Biochemist: The target is a gamma-glutamylcyclotransferase from Paracoccaceae: MKQVLVFAYGLDLHPEEIGKLCPSAKPLARASARGWRIGFFGHSRVWDGAEESLIPDPDAHVPGVIYALAPSEAEMLEAARGVKLNGTGRYFHTPIDVVTEDGLSLGAVALIKTERRAERPPSRPYRDRIAEGARLHGLDPDYIAALAALPATEPAYPVPMAIQLPIFAGSCC

The starting design is a 66-residue minibinder: NNETDEERFERIIKAQRKVARKLNKAFKAYMKEVYGKKETDEAEAARLLALIYEYARQYNALLAKQ

Where does it sit?

Structural biologist: Its two helices cover the target's strand from Phe92 to Pro95, reaching the Thr114 to Arg117 loop at one end and Lys2 and Gln3 at the other. Every structure and outcome here is computed by comparing predicted interfaces, and none is measured.

Biochemist: What does p.Asn24Thr/p.Ala64Trp do?

Structural biologist: Predicted affinity falls sharply. The binder's Asn24, in helix 1, lies against target Leu85 and hydrogen-bonds to His93, while Ala64, in helix 2, only grazes target Arg116. The variant cannot be placed reliably. Threonine may be too short or tryptophan too bulky, but their effects cannot be separated.

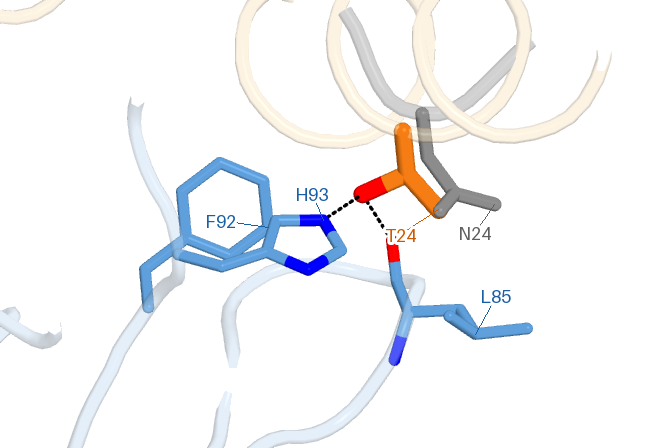
The p.Asn24Thr substitution near target Leu85, Phe92 and His93, with the old side chain gray, the new one orange and target residues blue. Here and below, any dashes link polar atoms that lie close in one sampled model; the text counts only contacts that most of the models share.

Biochemist: And p.Phe27Leu/p.Tyr53His?

Structural biologist: The pair is predicted to impair binding severely. In helix 1, Phe27 rests on target His93 and Val109, whereas leucine just brushes His93. In helix 2, His53 keeps tyrosine's contact with target Pro95 but loses its hydrogen bond to Asp97. The binder's Tyr35 also leaves target Gln3. Either smaller side chain could be responsible.

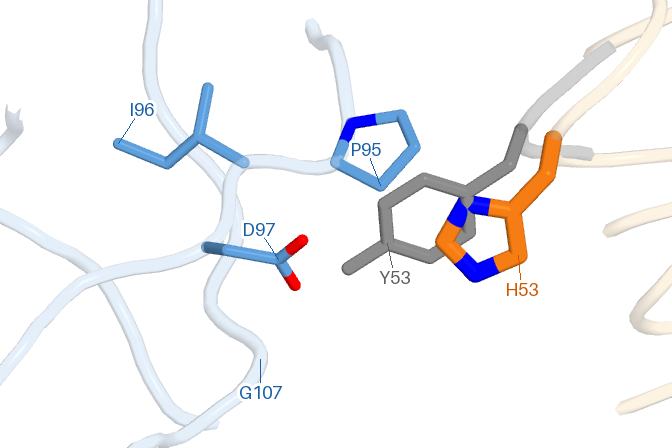
The p.Tyr53His substitution with target Pro95, Ile96 and Asp97.

Biochemist: What about p.Ala56Gln, in helix 2?

Structural biologist: Predicted affinity drops steeply. Alanine sits against target Pro95, but glutamine meets Thr94 instead. Even a new salt bridge from binder Arg17 to target Glu115 does not compensate. A small nonpolar side chain probably lets the helix lie close to the proline.

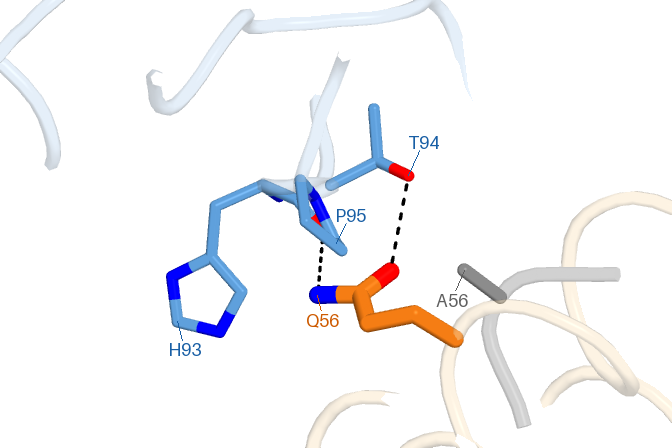
The p.Ala56Gln substitution with target His93, Thr94 and Pro95.

Biochemist: How does p.Tyr59Lys fare?

Structural biologist: It is predicted to impair binding greatly. Tyr59, in helix 2, covers target Phe92 and Ile112, and lysine keeps only Phe92. The binder's Ala20 and Leu23 lose Phe92 too, although some contacts form elsewhere. I infer that a broad ring supports this hydrophobic cluster better than a flexible, charged chain.

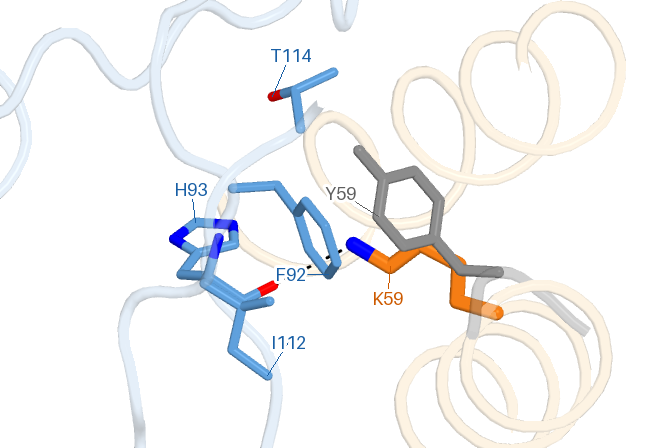
The p.Tyr59Lys substitution with target Phe92, Ile112 and Thr114.

Biochemist: And p.Gln66Ser, at the binder's tail?

Structural biologist: There is a large fall in predicted affinity. Glutamine hydrogen-bonds to the target backbone at Thr114 and Arg116, and with serine no dependable pose emerges. Serine is polar too, but probably lacks the reach.

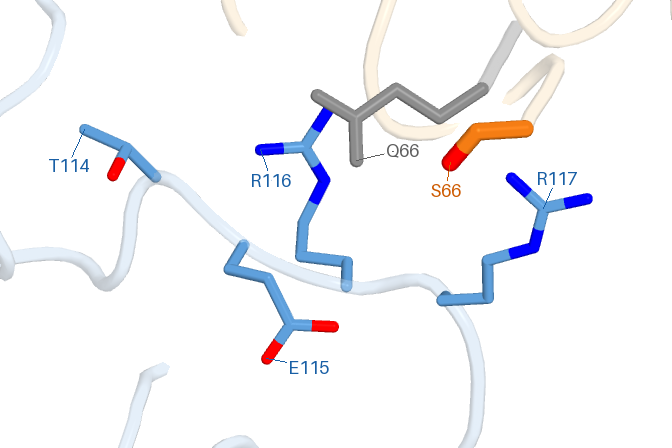
The p.Gln66Ser substitution beside the target loop from Thr114 to Arg117.

Biochemist: What comes of p.Lys37Gln?

Structural biologist: Predicted affinity is essentially unchanged. Neither side chain holds a steady target contact from this binder loop, though binder Met31 gains one with target Val4. The starting sequence remains the best design so far.

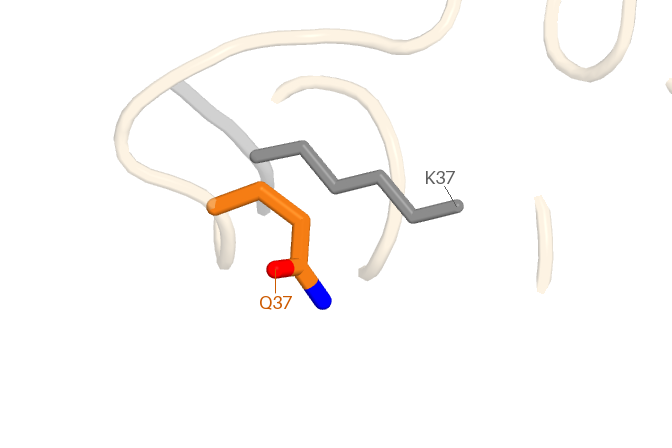
The p.Lys37Gln substitution, with no target residue near enough to draw.

Biochemist: What about p.Phe27Tyr?

Structural biologist: Predicted affinity rises, making this the best design so far. Tyrosine keeps an aromatic ring against target His93 but gives up Val109. No hydrogen bond appears for its hydroxyl, so the contacts do not explain the gain.

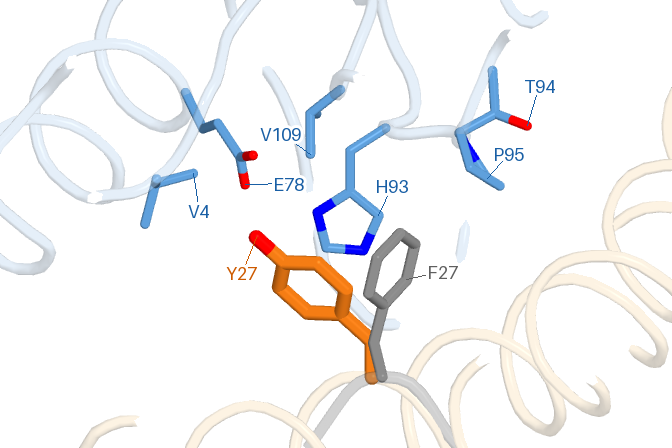
The p.Phe27Tyr substitution with target residues including Glu78, His93 and Val109.

Biochemist: With Tyr27 in place, what does p.Tyr35Met/p.Asn60His do?

Structural biologist: It is predicted to improve binding, and both substitutions carry forward. In helix 1, Met35 keeps tyrosine's packing against target Lys2, Gln3, Val4 and Pro71, without the hydrogen bond to Gln3's backbone. In helix 2, Asn60 scarcely reaches the target, whereas histidine lies against Trp36 and Thr94 and hydrogen-bonds to the latter. The binder's Val34 also gains a backbone hydrogen bond to target Lys2, and Tyr27 reaches Val109. Histidine's added surface is a plausible cause, but this round cannot apportion credit.

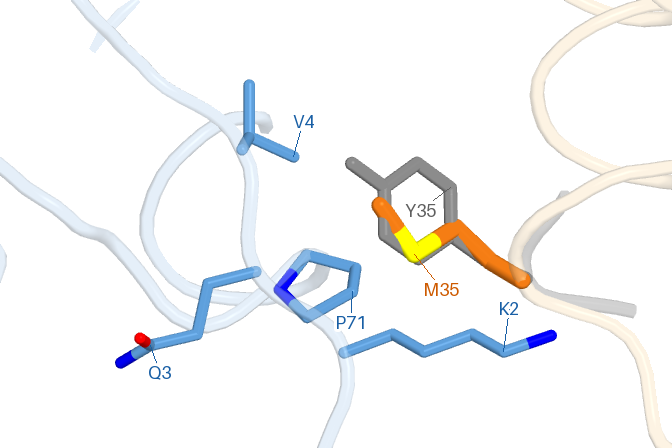
The p.Tyr35Met substitution with target Lys2, Gln3, Val4 and Pro71.

Biochemist: And p.Arg17Gln, in helix 1?

Structural biologist: Predicted affinity holds steady, so arginine stays. Both side chains lie along target Gly87 and Thr88, suggesting that this contact needs no positive charge.

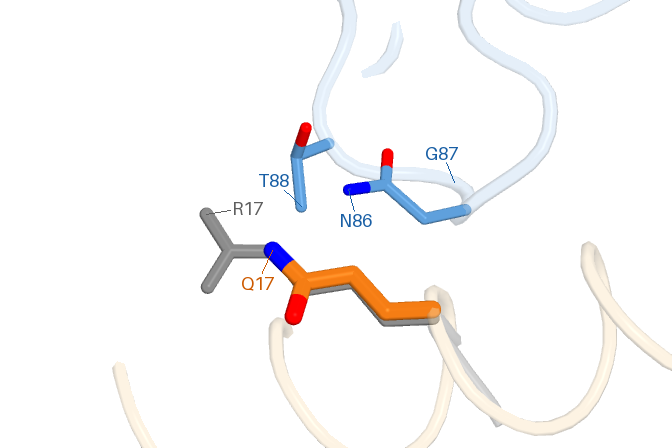
The p.Arg17Gln substitution with target Asn86, Gly87 and Thr88.

Biochemist: What happens with p.His60Tyr?

Structural biologist: It makes little difference to predicted binding, and histidine is retained. Tyrosine preserves the packing against target Trp36 and Thr94 and the hydrogen bond to Thr94, and adds Ile112. Either polar ring seems to suit this spot.

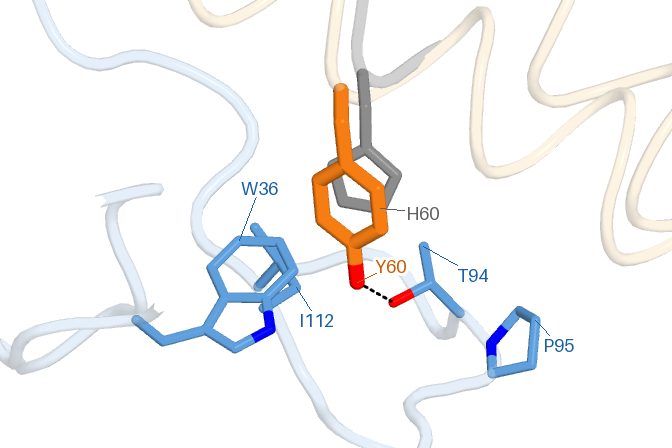
The p.His60Tyr substitution with target Trp36, Thr94 and Ile112.

Biochemist: How about p.Leu63Lys, in helix 2?

Structural biologist: Predicted affinity falls a long way. Leucine leans on target Arg116, while the lysine variant has no trustworthy placement. Putting a positive charge beside that arginine may cause repulsion.

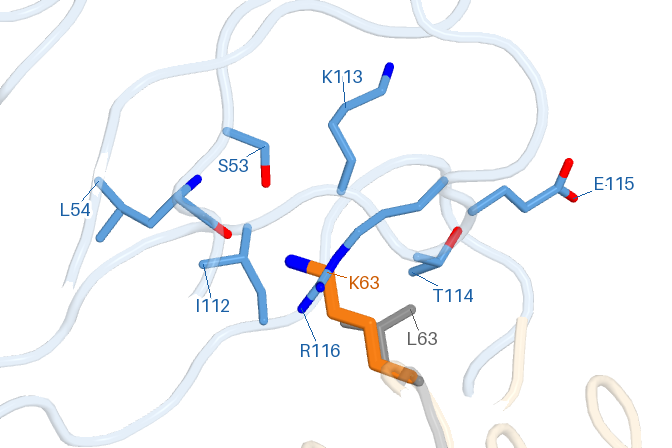
The p.Leu63Lys substitution, overlaid on the earlier design's pose, with target Ile112 to Arg116.

Biochemist: And p.Phe9Arg/p.Tyr59Arg?

Structural biologist: Together they are predicted to impair binding badly. Phe9, in helix 1, lies against target Glu115 and Arg117, and Tyr59 against Phe92. With both rings replaced, the pose is uncertain. This echoes the lysine result at 59, although Arg9 could contribute too.

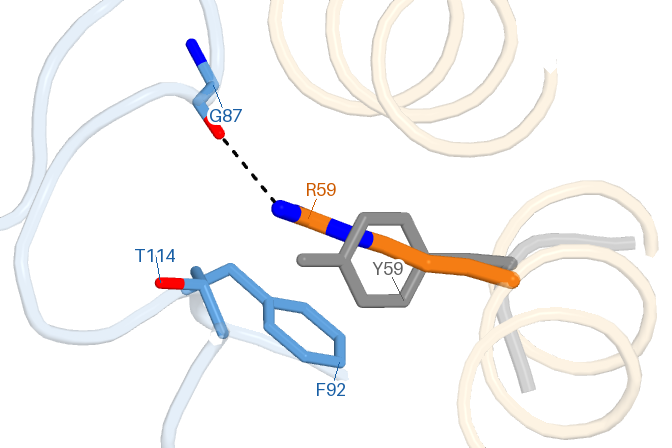
The p.Tyr59Arg substitution with target Gly87, Phe92 and Thr114.

Biochemist: What does p.Met35Trp/p.Ala56Trp give?

Structural biologist: A steep fall in predicted affinity. Trp35 keeps only target Lys2 from methionine's patch. Trp56 spreads from target Pro95 across to Phe92, but binder Asn24 loses its hydrogen bond to His93, and Tyr27 loses His93 and Val109. Crowding at 56 would fit the glutamine result, though either tryptophan may be at fault.

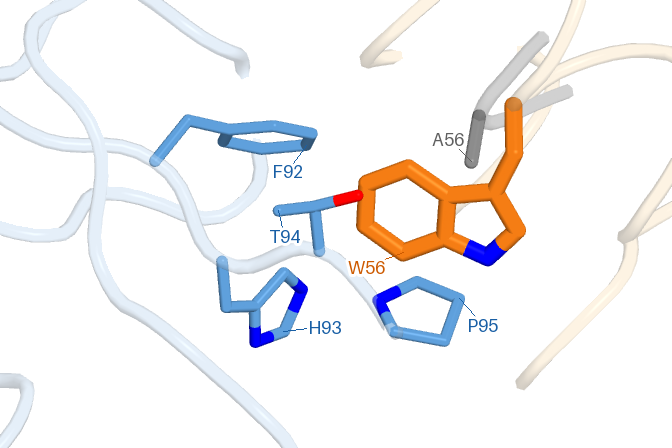
The p.Ala56Trp substitution with the target strand from Phe92 to Pro95.

Biochemist: And p.Val34Asn, in helix 1?

Structural biologist: Predicted binding is much the same, so valine stays. The hydrogen bond to target Lys2 persists, as it uses the binder's backbone, which either residue supplies.

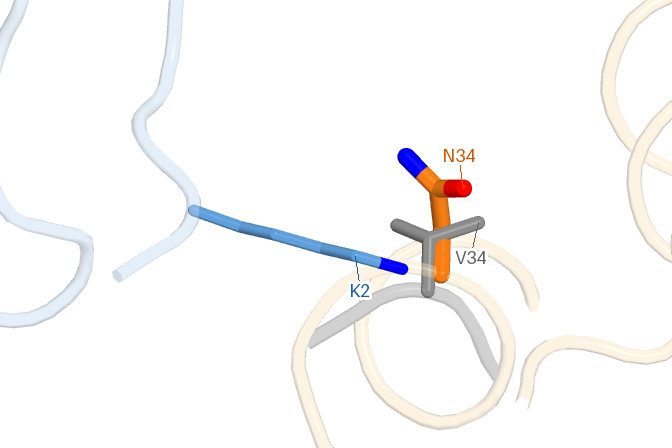
The p.Val34Asn substitution with target Lys2.

Biochemist: What about p.Ile13Leu/p.Leu63Ile?

Structural biologist: Predicted affinity hardly moves, and neither is kept. Position 13, in helix 1, still only skims target Thr114 and Glu115, and Ile63 meets Arg116 as leucine does. Both swaps preserve size and hydrophobicity, which probably explains the tolerance.

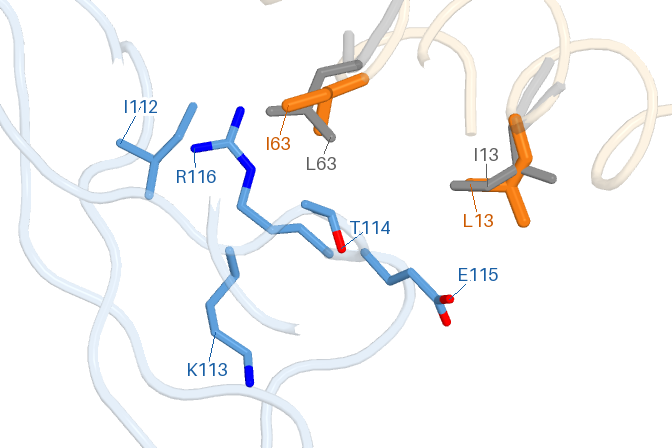
The p.Ile13Leu/p.Leu63Ile substitutions with target Ile112 to Arg116.

Biochemist: And p.Leu23Phe, in helix 1?

Structural biologist: Predicted affinity rises, and phenylalanine is kept. Leucine touches only target Phe92, while the ring extends to His93 and Pro95, probably filling space over the strand. Binder Ile13 also settles against target Glu115. The gain comes despite binder Tyr53 losing its hydrogen bond to target Asp97.

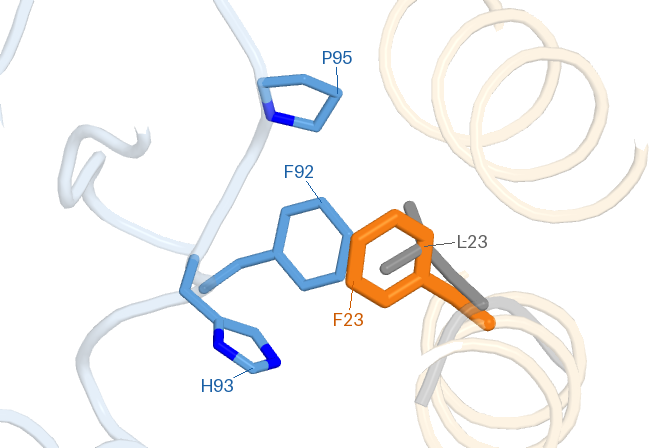
The p.Leu23Phe substitution with target Phe92, His93 and Pro95.

Biochemist: Which design is best overall?

Structural biologist: The one carrying p.Leu23Phe/p.Phe27Tyr/p.Tyr35Met/p.Asn60His: NNETDEERFERIIKAQRKVARKFNKAYKAYMKEVMGKKETDEAEAARLLALIYEYARQYHALLAKQ

Its predicted affinity is far above that of the start, and its interface is modelled with confidence.

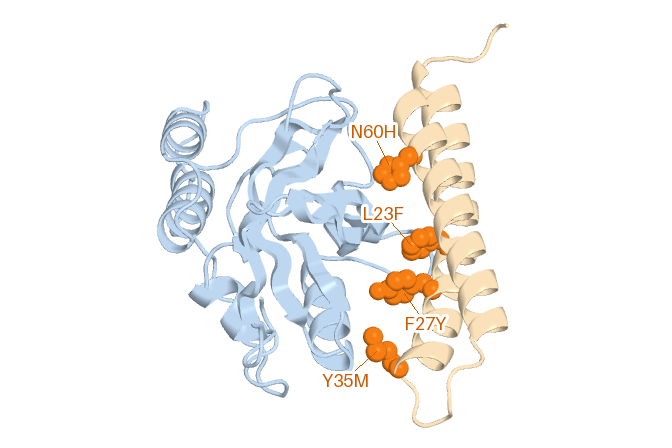
The final complex, with the target pale blue, the binder pale orange and side chains that differ from the start as orange spheres.

Biochemist: So what does this target want from a binder?

Structural biologist: The predictions favor aromatic cover for the target's Phe92 to Pro95 strand, from binder Phe23, Tyr27 and Tyr59, with a small alanine at 56 against Pro95. By the target's Thr114 to Arg116 loop, they favor leucine or isoleucine at binder position 63 and glutamine's reach at 66. Histidine or tyrosine at 60 suits target Trp36 and Thr94. Binder Phe9, Asn24, Met35 and Tyr53 also carry the interface, though they change only in paired substitutions, so their individual value is uncertain. Positions 17, 34 and 37 tolerate the polar replacements tried. The predictions argue against bulk at 56, positive charge at 59 or 63, and a short side chain at 66.